The target is hemerythrin from Sulfurivirga.

Target sequence: MIKIVKYLQIKVAAMLYSPENMPRVAREDMNHTHEEEVALVNRIADAIEALELGDSRGDLVPLLDEWLAHTRAHFDSEHAIMEACGFPAYAVHRGEHERVFEILTQVIERYRKEGELAPLKQFVMETWPNWFDNHVNTMDFATAHFANMAEQQGKPF

Starting nanobody, numbered sequentially along the chain: QVQLVESGGGLVQAGGSLRLSCTASGYSFSADLLAWYRQAPGKERELVAAIDLDGKTLYADSVKGRFTISRDNTKNTVSLQMDSLKPEDTAVYYCNAILYTEEVLRFSAFWGQGTQVTVSS

Predicted structure:
Amino acid sequence: MIKIVKYLQIKVAAMLYSPENMPRVAREDMNHTHEEEVALVNRIADAIEALELGDSRGDLVPLLDEWLAHTRAHFDSEHAIMEACGFPAYAVHRGEHERVFEILTQVIERYRKEGELAPLKQFVMETWPNWFDNHVNTMDFATAHFANMAEQQGKPF
Amino acid sequence: QVQLVESGGGLVQAGGSLRLSCTASGYSFSADLLAWYRQAPGKERELVAAIDLDGKTLYADSVKGRFTISRDNTKNTVSLQMDSLKPEDTAVYYCNAILYTEEVLRFSAFWGQGTQVTVSS
Repeated sequence: MIKIVKYLQIKVAAMLYSPENMPRVAREDMNHTHEEEVALVNRIADAIEALELGDSRGDLVPLLDEWLAHTRAHFDSEHAIMEACGFPAYAVHRGEHERVFEILTQVIERYRKEGELAPLKQFVMETWPNWFDNHVNTMDFATAHFANMAEQQGKPF
Repeated sequence: QVQLVESGGGLVQAGGSLRLSCTASGYSFSADLLAWYRQAPGKERELVAAIDLDGKTLYADSVKGRFTISRDNTKNTVSLQMDSLKPEDTAVYYCNAILYTEEVLRFSAFWGQGTQVTVSS
């Protein structure tokens, strides 16, 4: 365990996003989903760097397909939570999910169809991590608190 | 830099009323979500009431019918009218604001420092 944790910390120090530094919210189901996505994005970042060094050629597209599917499920689960608890700022939160998902889809399709690595790299290394940190610390924080309040009042979701 | 300043806390007898106010300084803004949280000694912080930009409100069941949240965007304020207060309402009350700045496509969250409300038997 200690060697595995130390190895992950060293890898994370060289990687884009540390699991220990991931923003957390007041719901473990949301935190678990966020942990999965961060781990996937870090693997994608590693695969991009390996590709640029000529070290790996076959792993990136399957990881991108997995990321696209994971993000869809991630956002849909939060939309369901917000609908169930009547989250007041639902339209703003959902709108931001839809905006980011469209960008994600476009950068992945451009890479798949036209080999455009630079826009994908920019999104993975800069755009997404900055968006994710901001989004989790603001809208997901609020969503988790509203969902927890609704559960304490016996509302299903 | 936006700062939220709470006022209106204090000591009140059970059955009494208080009005909390939270005013933003530093910038003029219309927050997408304004909320009051509270934290009693030995307990976790809990959501009490919230109001969005369109005026849609949500209340914890423990305060429904007794508390009223309102906002005045021209004064950059959110208020919590607290009627029929109970000893169980004793807590530090925190104002929270979340706004979306479309020009930079980012959310910002702001917290007040808290105001003590104490309800005596």

Every structure and binding outcome here is a computed prediction, and nothing has been measured.

## Trial 1: Positions 52, 105 and 108

Asp52→Lys in CDR2, with Leu105→Phe and Ser108→Gly in CDR3, gets a predicted call of far worse than the starting nanobody, which remains the parent sequence. Lys52 still rests against target Pro88, but Phe105 gives up leucine's contact with target Arg99, and binder Lys56 loses its hydrogen bond to the target backbone. No single replacement can be blamed.

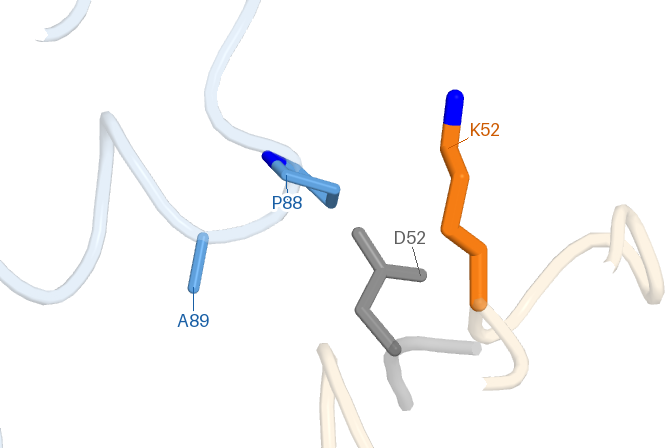
Asp52→Lys beside target Pro88 and Ala89, with the old side chain gray, the new one orange and target residues blue. Each close-up shows one of several predicted models, with close polar atoms joined by dashes; the text goes by what most predictions agree on, which may be fewer bonds.

## Trial 2: Alanine at 53

For Leu53→Ala, the predicted binding verdict is neutral. Neither side chain makes lasting contact with the target from this CDR2 position, which probably explains the indifference. The parent sequence keeps leucine.

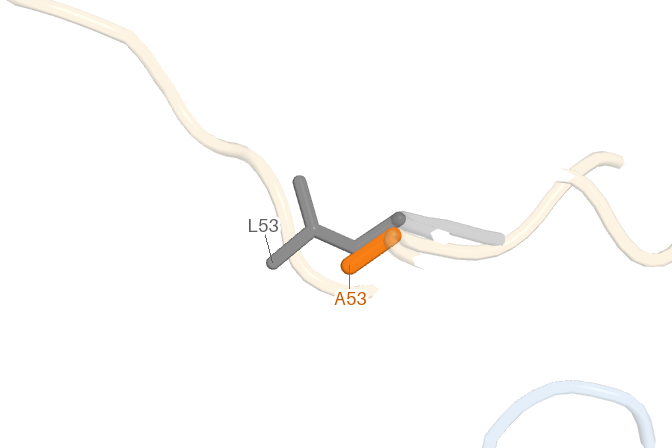
Leu53→Ala, with no target residue near enough to draw.

## Trial 3: Positions 32, 58 and 107

Introducing Asp32→Phe, Leu58→Trp and Phe107→Ser, one in each CDR, lowers predicted affinity. The Phe107 ring lies against target Val92, Glu96, Thr138 and Met139, a surface that little serine hardly reaches. Phe32 finds no steady partner, while Trp58 trades target Met149 for Pro88. Losing the ring is a plausible cause, though it is not isolated here. All three replacements are dropped.

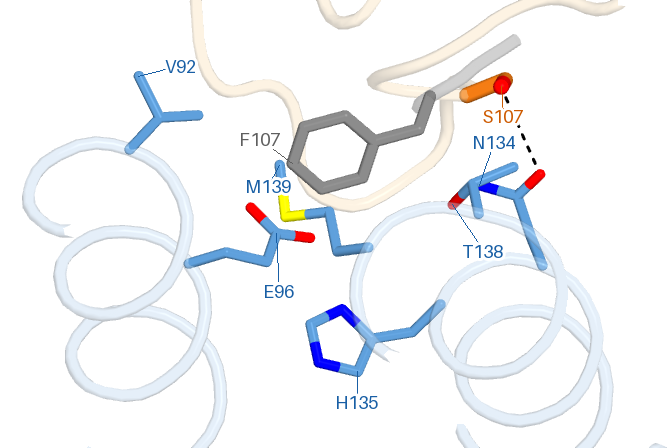
Phe107→Ser among target Val92, Glu96, Asn134, Thr138 and Met139.

## Trial 4: Glycine at 58

Leu58→Gly in CDR2 is predicted to make a better binder than the parent sequence. Leucine sits against target Phe146 and Met149, which glycine only grazes, and binder Leu33 and Tyr100 also lose some packing. These contacts do not explain the gain. Gly58 is carried forward.

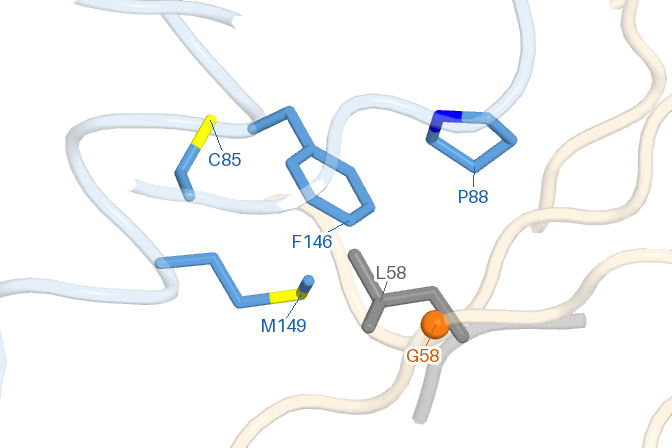
Leu58→Gly near target Pro88, Phe146 and Met149.

## Trial 5: Glycine at 108

The computed call on Ser108→Gly alone is better. Both residues only brush the target, but the nanobody settles differently. Binder Asp32, Leu33 and Arg45 gain contacts with target Ala89, Phe146 and Phe141, respectively, while binder Ile98 leaves target Thr138. Glycine's backbone freedom may let CDR3 adopt a more suitable shape. Gly108 joins the parent sequence.

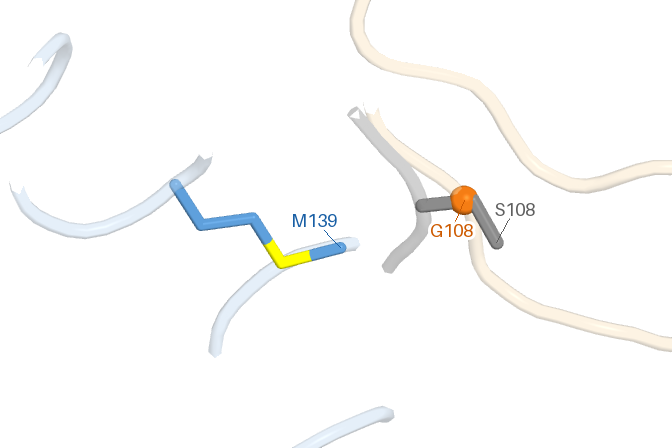
Ser108→Gly near target Met139, with the old binder laid onto the new pose.

## Trial 6: Methionine at 109

Looking at Ala109→Met in CDR3, the modelled verdict is neutral. Alanine nestles against target Thr138 and Met139, whereas the longer methionine reaches target Phe141. The pose shifts, giving up the three contacts gained in trial 5 but adding others at target Thr138, Met149 and Gln153. The exchanges appear to cancel, and alanine stays.

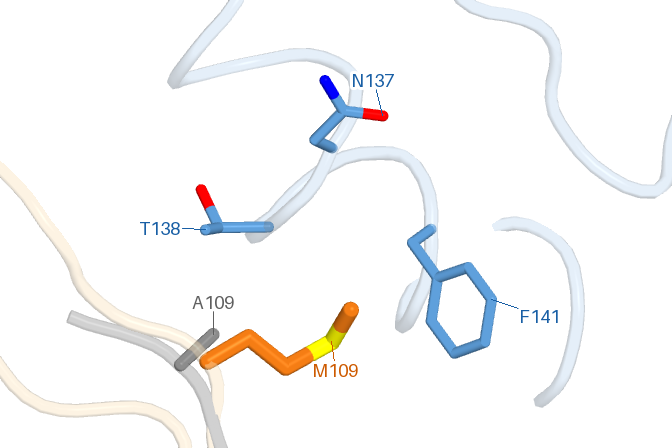
Ala109→Met near target Asn137, Thr138 and Phe141, with the old binder overlaid on the new pose.

## Trial 7: Lysine at 107

Introducing Phe107→Lys sharply reduces predicted affinity. In the parent sequence, the ring now covers target Val92, Gly95 and Glu96. Lysine merely skims target Asn134 in a shifted pose and forms no salt bridge with Glu96. A flexible, charged chain seems a poor substitute for a broad nonpolar face, and phenylalanine stays.

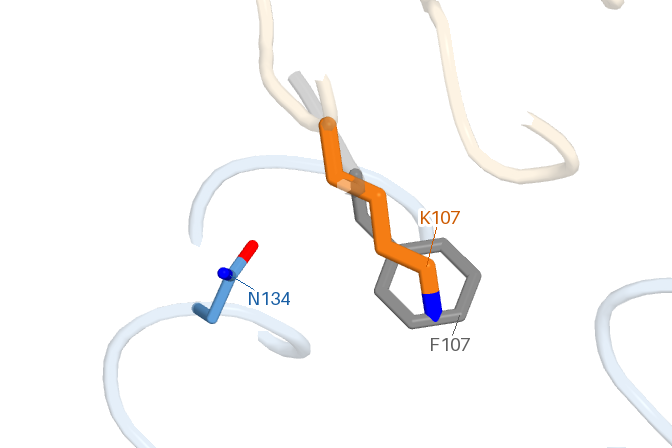
Phe107→Lys near target Asn134, with the old binder overlaid on the new pose.

## Trial 8: Serine at 109

With Ala109→Ser, the nanobody is expected to bind more weakly than the parent sequence. Alanine's packing against target Thr138 and Met139 gives way to glancing contact with Asn137 and Thr138 as the pose moves. Unlike methionine, serine gains no hold on target Phe141, which may leave the loss uncompensated. It is not kept.

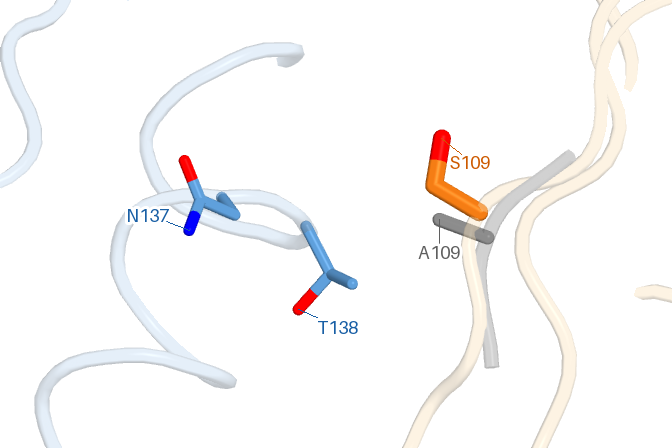
Ala109→Ser near target Asn137 and Thr138, with the old binder overlaid on the new pose.

## Trial 9: Positions 32, 50 and 99

Together, Asp32→Phe, Ala50→Ser and Leu99→Phe draw a predicted call of far worse. Phe32 retains target Ala89 and Val92 and adds Met139, while Phe99 in CDR3 has no stable contact. In CDR2, Ser50 loses alanine's packing against target Phe146 and Phe157. A hydroxyl may suit those rings poorly, but the pose also shifts and the effects cannot be separated. The parent sequence stands.

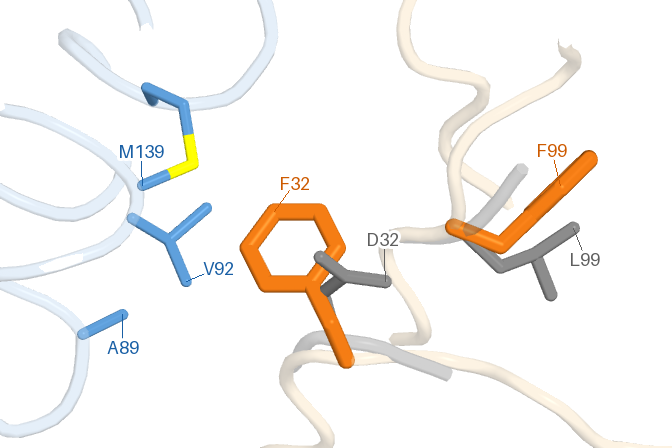
Asp32→Phe and Leu99→Phe with target Ala89, Val92 and Met139, the old binder overlaid on the new pose.

## Trial 10: Leucine at 32

The computed verdict on Asp32→Leu is strongly unfavorable. This CDR1 aspartate leans on target Ala89 and Val92, but leucine holds neither. The nanobody moves and loses hydrogen bonds to target His145 and Gln153. Extra hydrophobicity apparently does not guarantee a fit, even beside nonpolar residues. Aspartate stays.

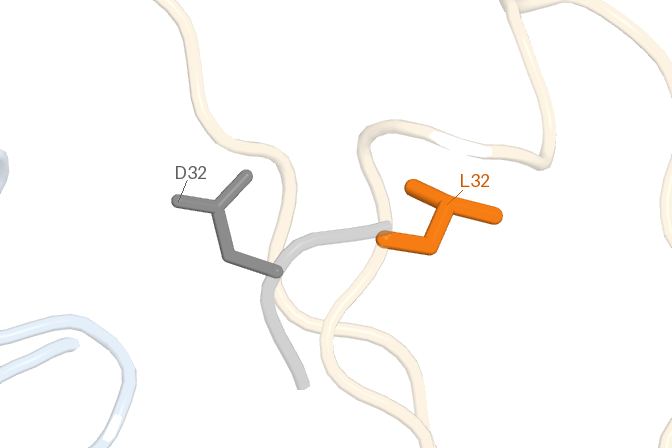
Asp32→Leu, with the old binder overlaid on the new pose and no target residue near enough to draw.

## Trial 11: Positions 59, 98 and 99

Introducing Tyr59→Ala in CDR2, with Ile98→Leu and Leu99→Val in CDR3, greatly decreases modelled affinity. Ile98 fits against target Phe87, Ala89 and Val92, whereas leucine meets Thr138 and Met139 in a shifted pose. Position 59 loses its backbone hydrogen bond to target Gln153, and Val99 makes no lasting contact. Side-chain shape at 98 may matter, but this trial cannot single it out. None is kept.

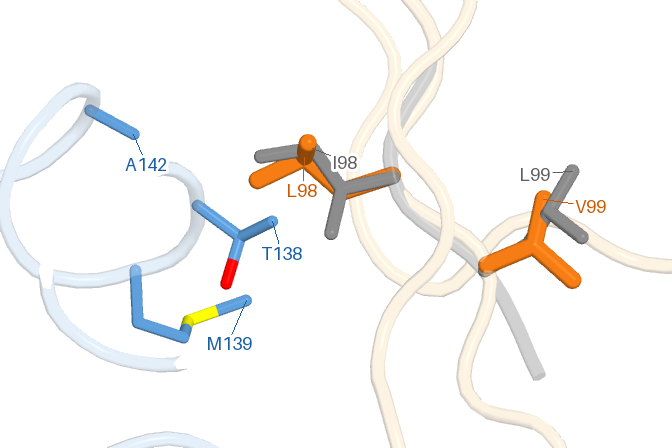
Ile98→Leu and Leu99→Val with target Thr138, Met139 and Ala142, the old binder overlaid on the new pose.

## Trial 12: Aspartate at 107

Phe107→Asp is predicted to give a far poorer binder than the parent sequence. Aspartate forms hydrogen bonds to target His135 and Thr138, but it surrenders the ring's contacts and puts a negative charge near target Glu96. Repulsion and lost nonpolar coverage probably outweigh the new bonds. The replacement is discarded.

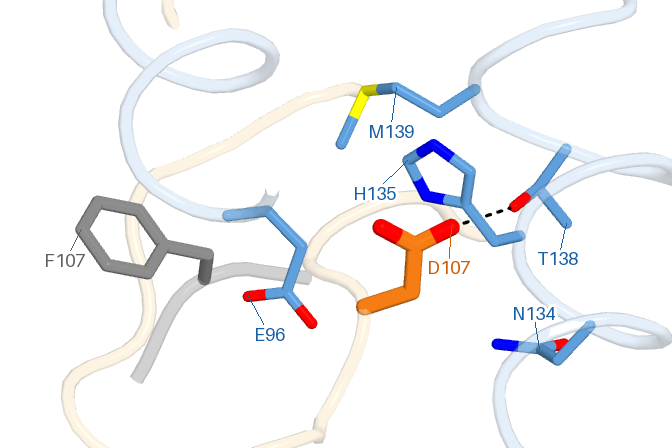
Phe107→Asp near target Glu96, His135, Thr138 and Met139, with the old binder overlaid on the new pose.

## Trial 13: Aspartate at 98

For Ile98→Asp, the predicted call is far worse. The variant cannot be placed reliably on the target, so its contacts are unknown. Isoleucine faces nonpolar target Phe87, Ala89 and Val92, where burying a charge would presumably be costly. Isoleucine stays.

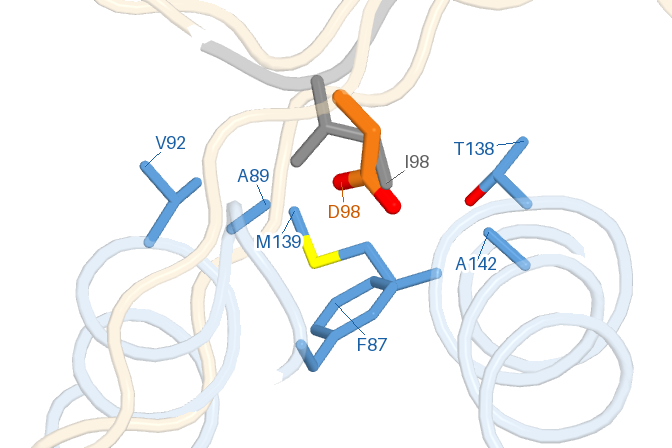
Ile98→Asp near target Phe87, Ala89 and Val92, with the variant laid onto the earlier design's pose.

## Trial 14: Positions 56, 98 and 109

Looking at Lys56→Leu, Ile98→Lys and Ala109→Gln, the modelled verdict is strongly unfavorable. Again, no trustworthy pose emerges. In the parent sequence, Lys56 in CDR2 hydrogen-bonds to the backbone of target Phe157, which leucine's side chain cannot do. Charge at 98 is also a suspect, as is polarity at 109. All three are dropped.

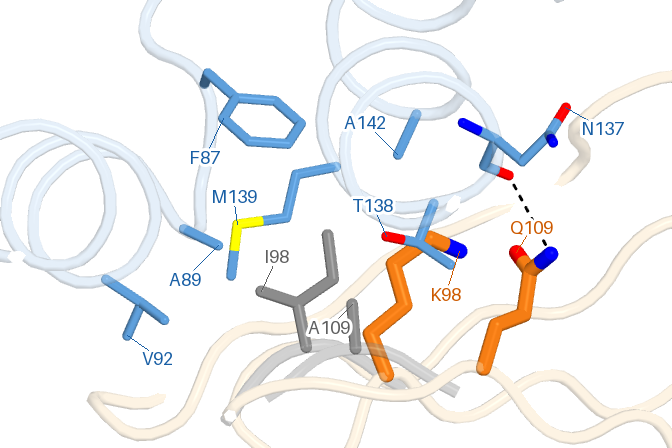
Ile98→Lys and Ala109→Gln with target Phe87, Ala89, Val92, Thr138 and Met139.

## Trial 15: Threonine at 109

Introducing Ala109→Thr lowers predicted affinity steeply. Threonine keeps contact with target Thr138 but loses Met139. The pose shifts, with losses elsewhere much like those seen with the tolerated methionine. Taken with serine, this suggests that a hydroxyl is unwelcome here, and threonine's branching may add strain. The parent sequence is unchanged.

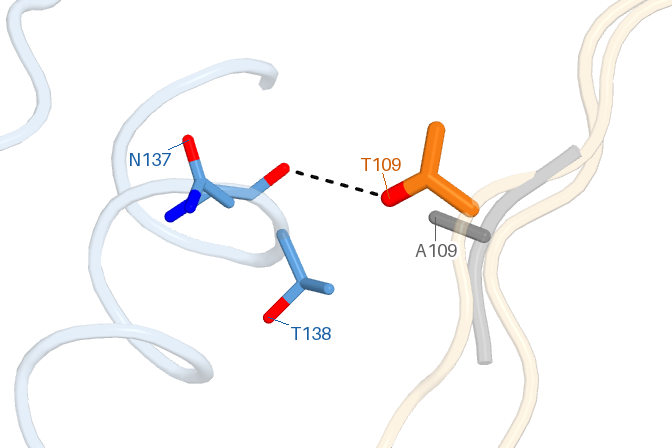
Ala109→Thr near target Asn137 and Thr138, with the old binder overlaid on the new pose.

## Trial 16: Positions 58, 107 and 109

Gly58→Pro, Phe107→Leu and Ala109→Ile are expected to make a much poorer binder than the parent sequence. All three find partners in a shifted pose: Pro58 meets target Pro88, Phe146 and Phe157, Leu107 meets target Glu96, Thr138 and Met139, and Ile109 meets target Thr138 and Phe141. Position 107 does lose target Val92, but the contacts hardly explain so large a drop. None is carried forward.

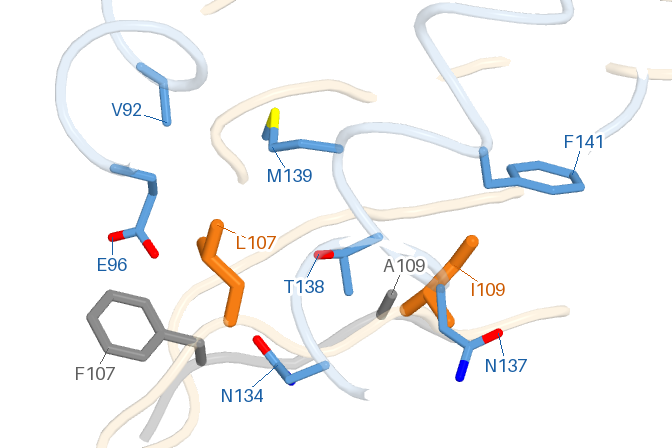
Phe107→Leu and Ala109→Ile among target Val92, Glu96, Thr138, Met139 and Phe141, the old binder overlaid on the new pose.

## Trial 17: Histidine at 100

Tyr100→His in CDR3 gets a computed call of worse. Tyrosine only grazes target Val92, and histidine has no steady partner. The cost may be indirect, since binder Asp52 leaves target Pro88 and binder Lys56 loses its hydrogen bond to target Phe157. Tyrosine stays.

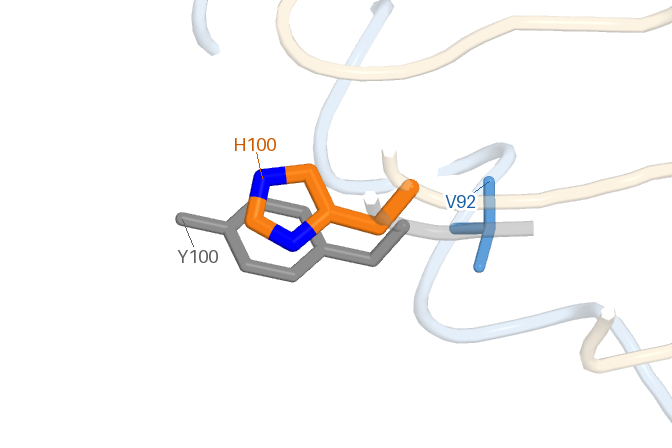
Tyr100→His near target Val92.

## Trial 18: Positions 29, 52 and 109

For Phe29→Gly, Asp52→Gly and Ala109→Met, the predicted binding verdict is favorable. Position 29 in CDR1 has no lasting contact before or after. Gly52 largely gives up aspartate's contacts with target Pro88 and Phe157, while Met109 reaches target Phe141 as the pose shifts. Methionine alone is neutral, so one or both glycines probably contribute, perhaps by letting the loops relax. All three are kept.

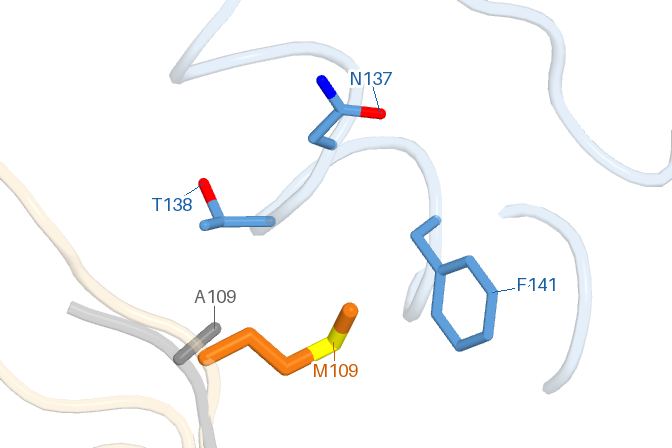
Ala109→Met near target Asn137, Thr138 and Phe141, with the old binder overlaid on the new pose.

## What the predictions favor

The best design combines Phe29→Gly, Asp52→Gly, Leu58→Gly, Ser108→Gly and Ala109→Met. It has a confidently modelled interface and is predicted to bind far better than the starting nanobody.

Final sequence: QVQLVESGGGLVQAGGSLRLSCTASGYSGSADLLAWYRQAPGKERELVAAIGLDGKTGYADSVKGRFTISRDNTKNTVSLQMDSLKPEDTAVYYCNAILYTEEVLRFGMFWGQGTQVTVSS

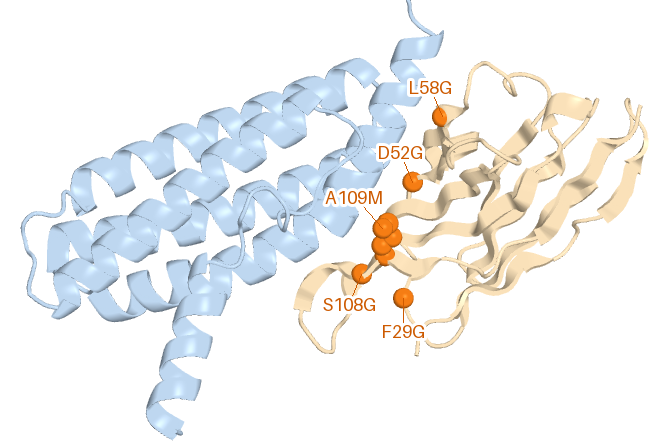
The final complex, with the target pale blue, the binder pale orange and side chains that differ from the start as orange spheres.

The predictions favor a largely nonpolar interface that draws on the framework as well as the loops. Binder Tyr37, Met109 and Trp111 gather around target Phe141, binder Leu47 and Ala50 meet target Phe146, and binder Leu33 covers target Phe87, Pro88 and Ala89. Binder Lys64 and the Tyr59 backbone add hydrogen bonds to target Gln153. Most of these positions are not tested individually.

The clearest preferences are for phenylalanine at binder position 107, against target Val92, Glu96, Thr138 and Met139, and for nonpolar isoleucine at 98. The models also favor alanine or methionine at 109, aspartate at 32 and tyrosine at 100. Glycine helps at 58 and 108, while its value at 29 and 52 is seen only in combination. They disfavor charge at 98 or 107, a hydroxyl at 109 and a bulky hydrophobic side chain at 32.